Biochemist: Which surface does this minibinder cover on its target, a bacterial HTH marR-type domain-containing protein?

Target: MFNLDDCIGIITSRGTKHIVDAFSSRLAAYNITRVQWIALYYIGRSEGITQKELAEEMDLKESTVARLIDRLEKENTVLRIKDKKDRRVTNLYLTEEGREKREALMPLGETFSKDGIKGISEKDLDTFKEVLNKIVLNVTEKVE

Starting binder: GGVTLSDIIEAIKNIDPSSEDLEEQIKELYRMIKEAFENGEDFSKKAILYLLRAIYLLHKLHNDPSPEIKEELQKVLKELEEMQ

Computed backbone of the complex, before any changes:
Amino acid sequence: MFNLDDCIGIITSRGTKHIVDAFSSRLAAYNITRVQWIALYYIGRSEGITQKELAEEMDLKESTVARLIDRLEKENTVLRIKDKKDRRVTNLYLTEEGREKREALMPLGETFSKDGIKGISEKDLDTFKEVLNKIVLNVTEKVE
Amino acid sequence: GGVTLSDIIEAIKNIDPSSEDLEEQIKELYRMIKEAFENGEDFSKKAILYLLRAIYLLHKLHNDPSPEIKEELQKVLKELEEMQ
């Protein structure tokens, strides 16, 4: 008998929503959204990253990332520099304020991640990642 | 003409980190970097990163004028001069 509540797509969607909401709640005290926090993480990890590359890292549309960066630039946390040879390419850098904000807020993500895996073995986490990846491949790629 | 790497290095050297208008001077440095890279002299991503680090160290010196931070700023400026 089919039961929608047992479908892995529904279970993971509901679980993801709870995890996202919990992290967003922790970030609310610091006036930063989850997507802004993630953007600062990637830009700080790879300064000079292009808007296109950032969109790929975040698995978001380029237009969505462009609007996100507009906001970070207005807040003086990110500096946009267009490539002289190809003005369609935009490189992203942290300002001093953006660097300070990232350094202050990265521990929040580290603590959240540690809290989330509390009491779960490394083996079980690895198995979970593997199984999830297999499920994604089964439903997104069809070779036959 | 346009803004050169030498112009930006010289601007950084002339800034007093204890100045009350440091934030405004830093905003001008960002404008100069953007102008130089987008419209003027084409210099490396490494140069941009060193310039941004120099600005960060200027900001730190405003609140903590330690000899260690001053020494690090001078090292960064030296590296920038060697990129010219």
């Amino acid at each position: 008998m089919f039961n929608l509540d047992d479908c892995i797509g529904i279970i993971t969607s509901r679980g993801t929503k709870h995890i996202v909401d919990a992290f967003s709640s922790r970030l609310a005290a610091y006036n930063i959204t989850r997507v802004q926090w993630i953007a600062l993480y990637y830009i700080g990890r790879s300064e000079g990253i292009t808007q296109k590359e950032l969109a790929e890292e975040m698995d978001l549309k380029e237009s969505t990332v462009a609007r996100l960066i507009d906001r970070l630039e207005k807040e003086n946390t990110v500096l946009r520099i267009k490539d002289k040879k190809d003005r369609r390419v935009t490189n992203l850098y942290l300002t001093e304020e953006g660097r300070e904000k990232r350094e202050a807020l990265m521990p929040l993500g580290e603590t959240f991640s540690k809290d989330g895996i509390k009491g779960i073995s490394e083996k079980d986490l690895d198995t979970f990642k593997e199984v999830l990846n297999k499920i994604v491949l089964n439903v997104t790629e069809k070779v036959e | 003409g346009g803004v050169t790497l030498s112009d930006i290095i010289e601007a950084i050297k002339n800034i007093d980190p204890s100045s009350e208008d440091l934030e405004e001077q830093i905003k001008e440095l960002y404008r100069m970097i953007k102008e130089a890279f987008e419209n003027g002299e084409d210099f490396s991503k490494k140069a941009i990163l060193y310039l941004l680090r120099a600005i960060y160290l200027l900001h730190k010196l405003h609140n903590d004028p330690s000899p260690e931070i001053k020494e690090e700023l001078q090292k960064v400026l030296k590296e920038l001069e060697e990129m010219q």

Structural biologist: Binder helices 2 and 3 cover target strands bearing Leu79, Ile81 and Tyr93, and an adjoining acidic helix bearing Glu96 and Glu100. Structures and outcomes are computed, not measured, with each mutation's effect inferred from how a model rates the interface.

Biochemist: The first step is Y30W/K45R/L52Y. What do those positions touch?

Structural biologist: Binder Tyr30 lies against target Leu79, Thr95 and Glu96, hydrogen-bonding to the last. Binder Lys45 meets target Gly48, and binder Leu52 meets target Tyr93. Computed binding goes down sharply, leaving no reliable placement. The larger rings may crowd the interface.

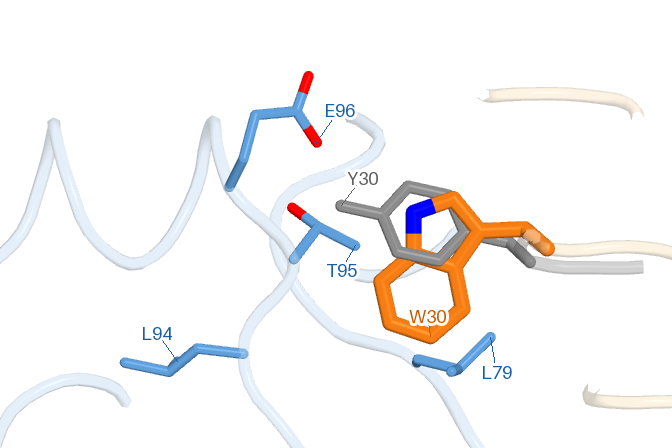
Y30W overlaid on the earlier pose, with the old side chain gray, the new one orange, and target residues including Leu79 and Glu96 blue. Each close-up shows one of several predicted models, with close polar atoms joined by dashes; the description keeps to bonds found in a majority of the models.

Biochemist: What about N39Q/K45E/I48R?

Structural biologist: Binder Asn39 grazes target Arg87, Lys45 meets target Gly48, and Ile48 rests on target Ile81 and Tyr93. The variant comes out far behind in the prediction. Its position is uncertain, but arginine plausibly suits that hydrophobic patch poorly.

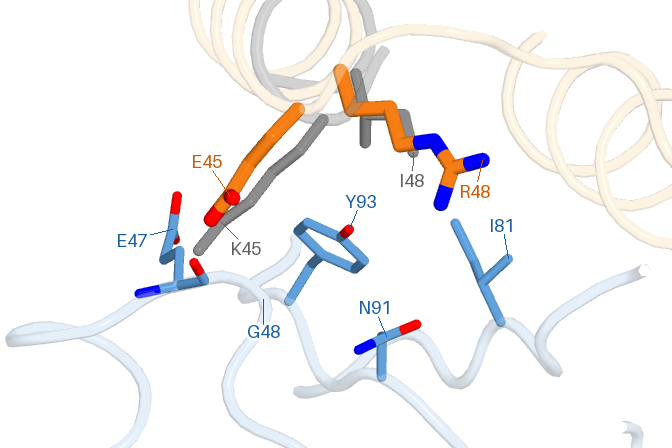
K45E/I48R overlaid on the earlier pose, near target Gly48, Ile81 and Tyr93.

Biochemist: And Y30F/K34S?

Structural biologist: Binder Tyr30 hydrogen-bonds to target Glu96, and binder Lys34 to the backbone of target Arg80. Predicted binding is much weaker, with no dependable arrangement. Phenylalanine lacks the hydroxyl and serine is short, so both links may be lost.

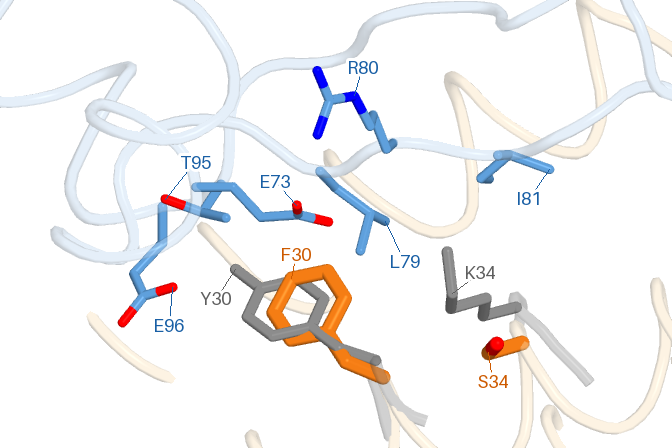
Y30F/K34S overlaid on the earlier pose, near target Arg80 and Glu96.

Biochemist: How does K34Q/R53E/Y56R fare?

Structural biologist: Binder Lys34 holds that backbone, Arg53 has no steady partner, and Tyr56 touches target Glu96, Arg99 and Glu103. Computed binding is about level, so the starting binder remains the parent sequence, the best so far. Binder Gln34 keeps the backbone bond and adds one to target Glu73, while binder Arg56 approaches the like-charged target Arg99. Gains and losses may cancel.

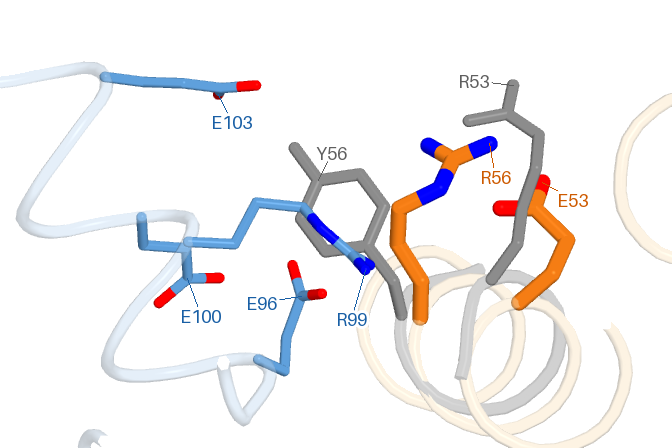
Y56R/R53E with target Glu96, Arg99 and Glu103.

Biochemist: What happens with F43V/L49K?

Structural biologist: Binder Phe43, in a loop, makes no lasting contact, while Leu49 lies against target Glu47 and Tyr93. The modelled interaction gets stronger, and both mutations are kept. Binder Val43 has no steady partner and Lys49 only brushes target Glu47, though binder Ile26 now reaches target Glu96. These contacts don't readily explain the gain.

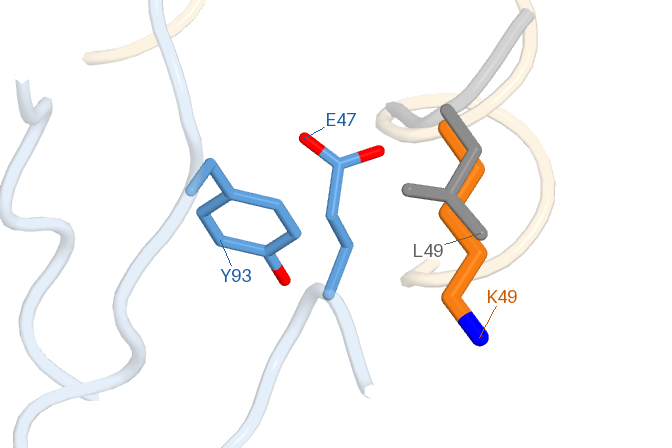
L49K with target Glu47 and Tyr93.

Biochemist: And I48S/K49R/L52E on that parent sequence?

Structural biologist: Binder Ile48 and Leu52 together cover target Ile81 and Tyr93, while Lys49 skims target Glu47. By the model, this variant is far less likely to bind, and it finds no clear position. Polar replacements probably strip away hydrophobic contact.

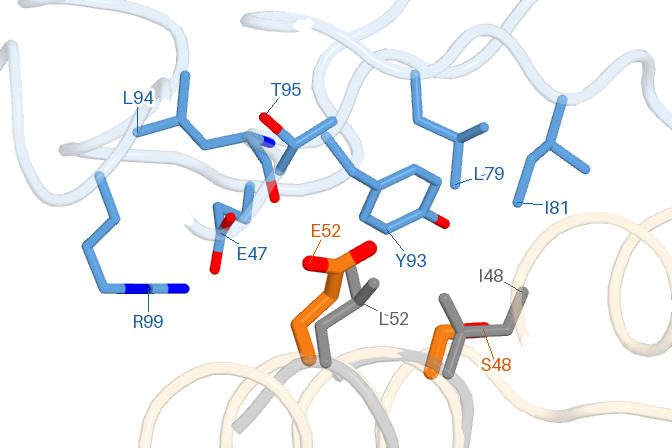
L52E/I48S overlaid on the earlier pose, near target Leu79, Ile81 and Tyr93.

Biochemist: What does F37Y do alone?

Structural biologist: Binder Phe37 leans on target Ile81. Computed binding goes up, and the mutation joins the parent sequence. Tyrosine keeps that contact and adds target Asp83 and Lys84, so its hydroxyl may suit the polar loop. Binder Tyr56 also gains target Glu100.

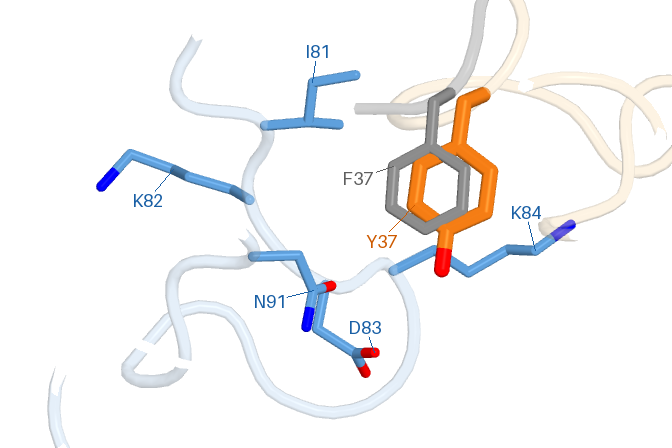
F37Y with target Ile81, Asp83 and Lys84.

Biochemist: How about I48V/L52V/H59R?

Structural biologist: Binder Ile48 and Leu52 share target Tyr93, while His59 touches target Glu96 and hydrogen-bonds to target Glu100. The modelled interaction gets much weaker, without a trustworthy placement. The valines may be too short, but the arginine could also be responsible.

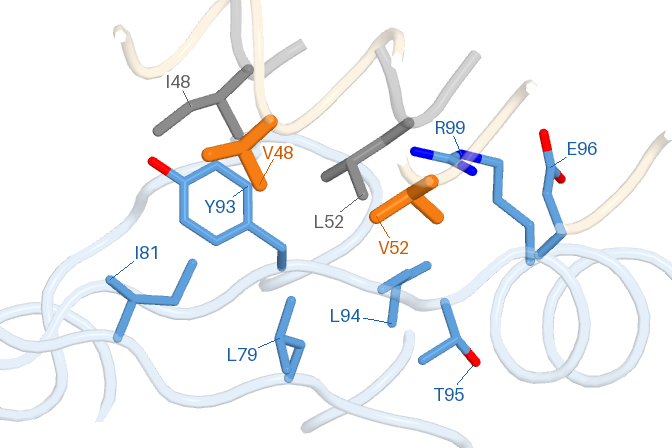
L52V/I48V with target Leu79, Ile81 and Tyr93.

Biochemist: And Y30Q/H59R?

Structural biologist: Binder Tyr30 and His59 hydrogen-bond to target Glu96 and Glu100, respectively. This pair comes out far behind in the prediction, and its contacts are unresolved. Either mutation might loosen the hold on the acidic helix.

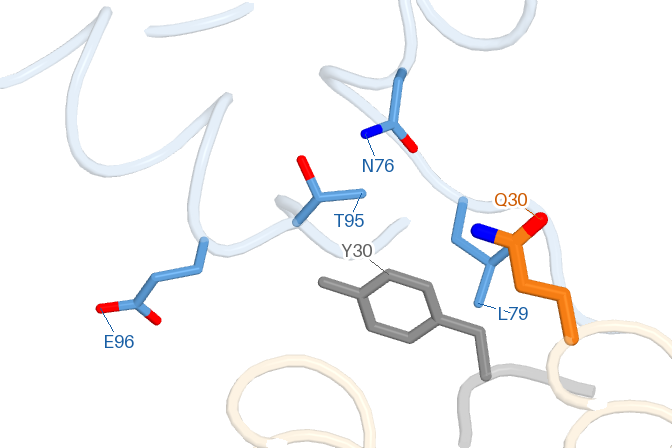
Y30Q with target Leu79, Thr95 and Glu96.

Biochemist: What comes of I26F/N63K?

Structural biologist: Binder Ile26 touches target Glu96, and binder Asn63 has no regular partner. Predicted binding is stronger, so both carry forward. Phenylalanine keeps the contact, binder Lys63 forms a salt bridge with target Glu100, and binder His59 settles against that glutamate too. Charge pairing plausibly helps, although neither mutation is tested alone.

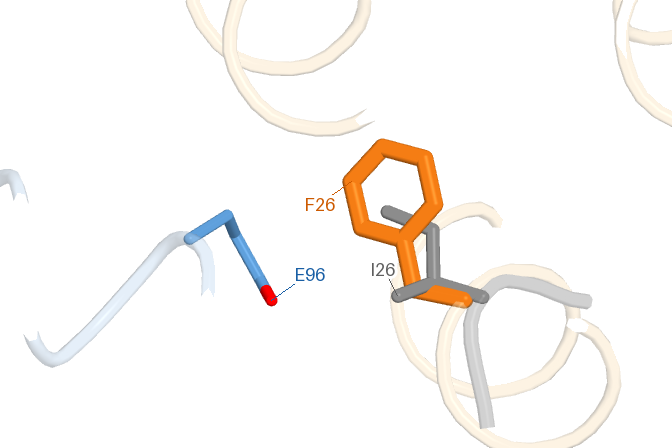
I26F with target Glu96.

Biochemist: What about H59R by itself?

Structural biologist: Binder His59 sits against target Glu96 and Glu100, hydrogen-bonding to the latter. Computed binding goes down steeply. Arginine makes salt bridges with target Glu96 and Glu97 but leaves Glu100, and binder Tyr30 loses a hydrogen bond. The compact ring's fit seems to matter more than added charge.

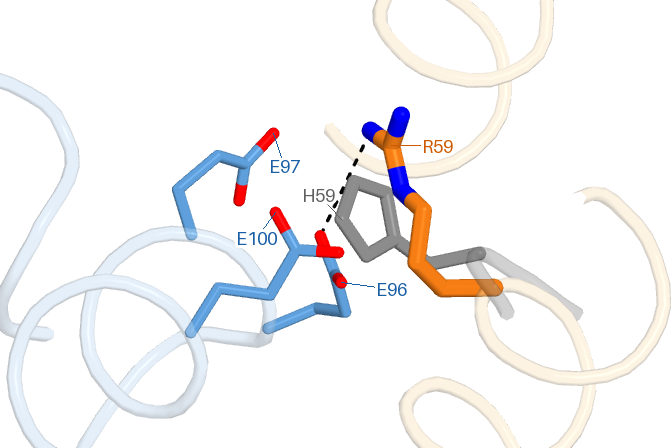
H59R with target Glu96, Glu97 and Glu100.

Biochemist: And the reversal, Y37F?

Structural biologist: Binder Tyr37 contacts target Ile81, Asp83 and Lys84, bonding to that lysine's backbone. Predicted binding hardly changes, and tyrosine stays. Phenylalanine retains only target Ile81, so the hydroxyl's earlier benefit apparently depends on the surrounding sequence.

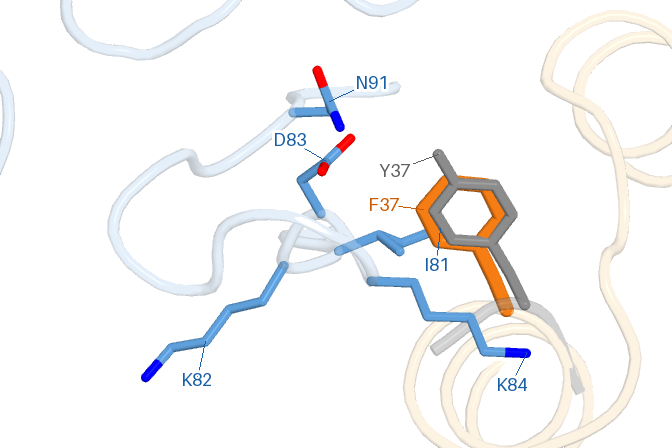
Y37F with target Ile81, Asp83 and Lys84.

Biochemist: Where does I48E/L52P lead?

Structural biologist: Binder Ile48 and Leu52 still cover the hydrophobic patch around target Tyr93. The variant is much less likely to bind, by the model, and cannot be placed reliably. Burying glutamate is costly, and proline may disrupt binder helix 3.

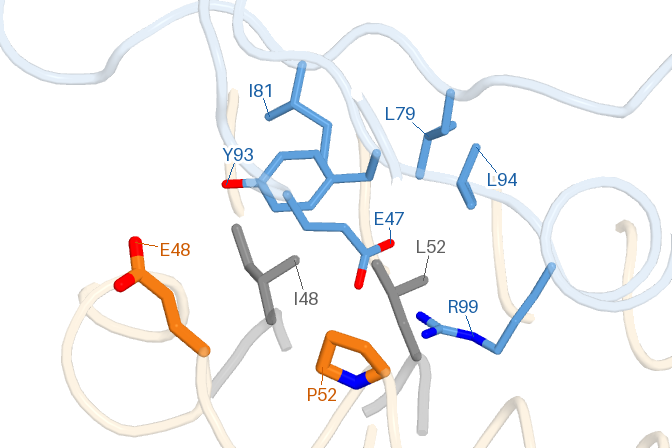
I48E/L52P overlaid on the earlier pose, near target Ile81 and Tyr93.

Biochemist: The next step is K27R/Y30Q/K49V. What changes?

Structural biologist: Binder Lys27 lacks a stable contact, Tyr30 engages target Leu79, Thr95 and Glu96, and Lys49 grazes target Glu47. The combination comes out ahead in the prediction and becomes the parent sequence. Binder Arg27 reaches target Asn76, Gln30 keeps target Leu79 and a hydrogen bond to target Glu96, and Val49 meets target Glu47 and Tyr93. Binder Leu52 also gains target Leu79, and binder Arg53 pairs with target Glu47. The helices may sit more snugly, but no single mutation earns the credit.

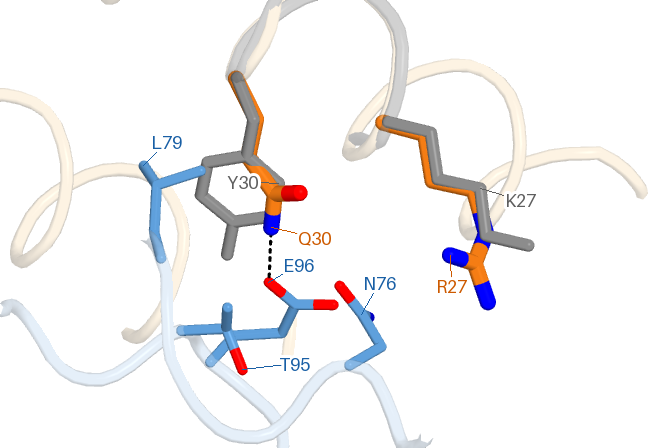
Y30Q/K27R with target Asn76, Leu79 and Glu96.

Biochemist: How does R27K/Q30R compare?

Structural biologist: Binder Arg27 touches target Asn76, and Gln30 bonds to target Glu96. Computed binding holds roughly steady, and neither mutation is kept. Binder Lys27 loses its contact, but Arg30 bonds to target Asn76 and forms a salt bridge with target Glu96, perhaps compensating.

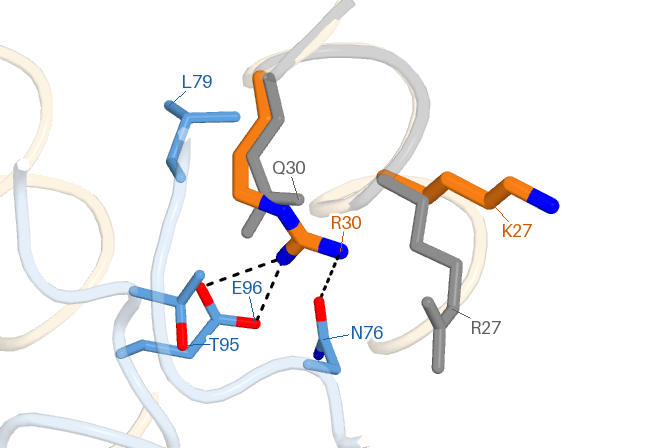
Q30R/R27K with target Asn76, Thr95 and Glu96.

Biochemist: And R27N/H59R?

Structural biologist: Binder Arg27 rests on target Asn76, and His59 bonds to target Glu100. Predicted binding is far weaker. Asparagine keeps only a glancing contact, while binder Arg59 pairs with target Glu96 and lacks histidine's hydrogen bond. Binder Gln30 loses its own bond to target Glu96, suggesting that arginine competes for that glutamate.

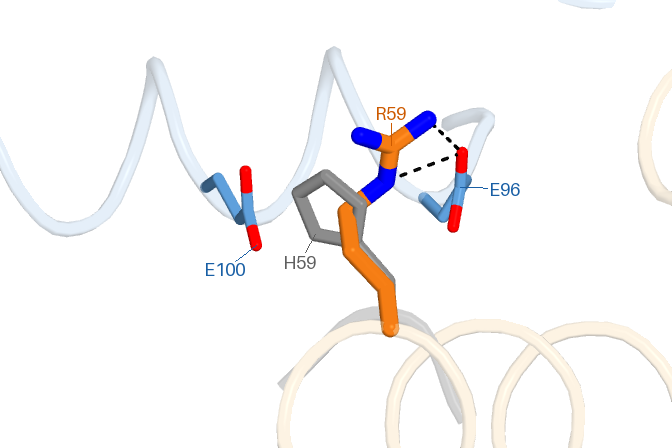
H59R with target Glu96 and Glu100.

Biochemist: What about R27A/K34F/L52A?

Structural biologist: Binder Arg27 meets target Asn76, Lys34 bonds to target Arg80's backbone, and Leu52 covers target Leu79 and Tyr93. The modelled interaction gets much weaker, with no convincing placement. Alanines offer little surface and a phenyl ring cannot replace that hydrogen bond, so several losses may combine.

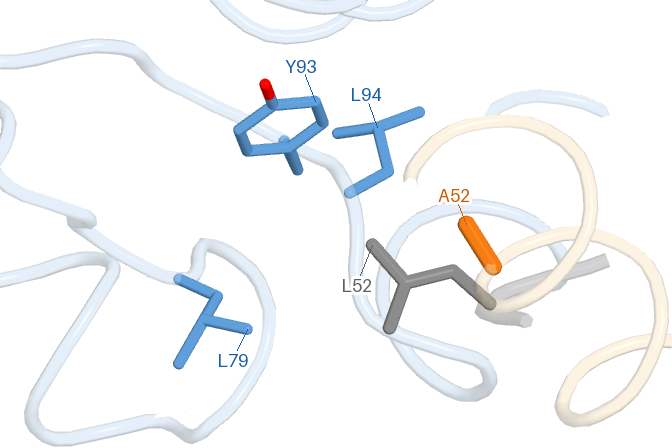
L52A overlaid on the earlier pose, near target Leu79 and Tyr93.

Biochemist: Which design is best overall?

Structural biologist: The one carrying I26F/K27R/Y30Q/F37Y/F43V/L49V/N63K, whose predicted binding is far stronger than the starting binder's: GGVTLSDIIEAIKNIDPSSEDLEEQFRELQRMIKEAYENGEDVSKKAIVYLLRAIYLLHKLHKDPSPEIKEELQKVLKELEEMQ

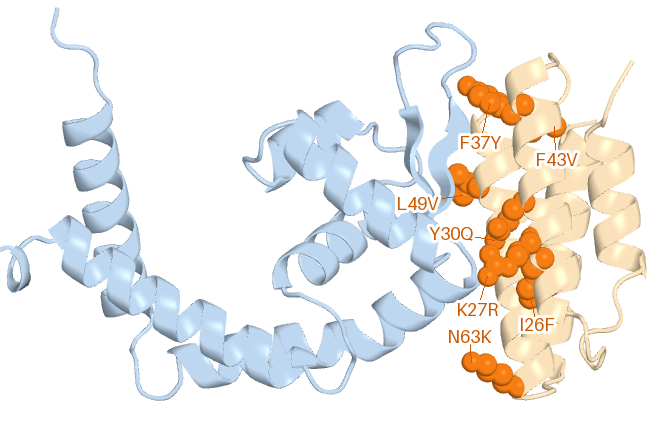
The final complex, with the target pale blue, the binder pale orange, and side chains that differ from the start as orange spheres.

Biochemist: So what does this target want from a binder?

Structural biologist: The predictions favor hydrophobic binder residues Ile48 and Leu52 over target Leu79, Ile81 and Tyr93, with an aromatic ring at binder position 37. Along the acidic helix, they favor binder His59 and Lys63 facing target Glu100, and a hydrogen-bond donor at binder position 30 for target Glu96. Tyrosine, glutamine and arginine each serve there in some setting. At binder position 34, lysine or glutamine can reach the backbone of target Arg80.

They disfavor arginine at binder position 59, despite its salt bridges. Shrinking, enlarging or charging binder positions 48 and 52 also looks risky: every such variant has far weaker computed binding, although those mutations always come with others.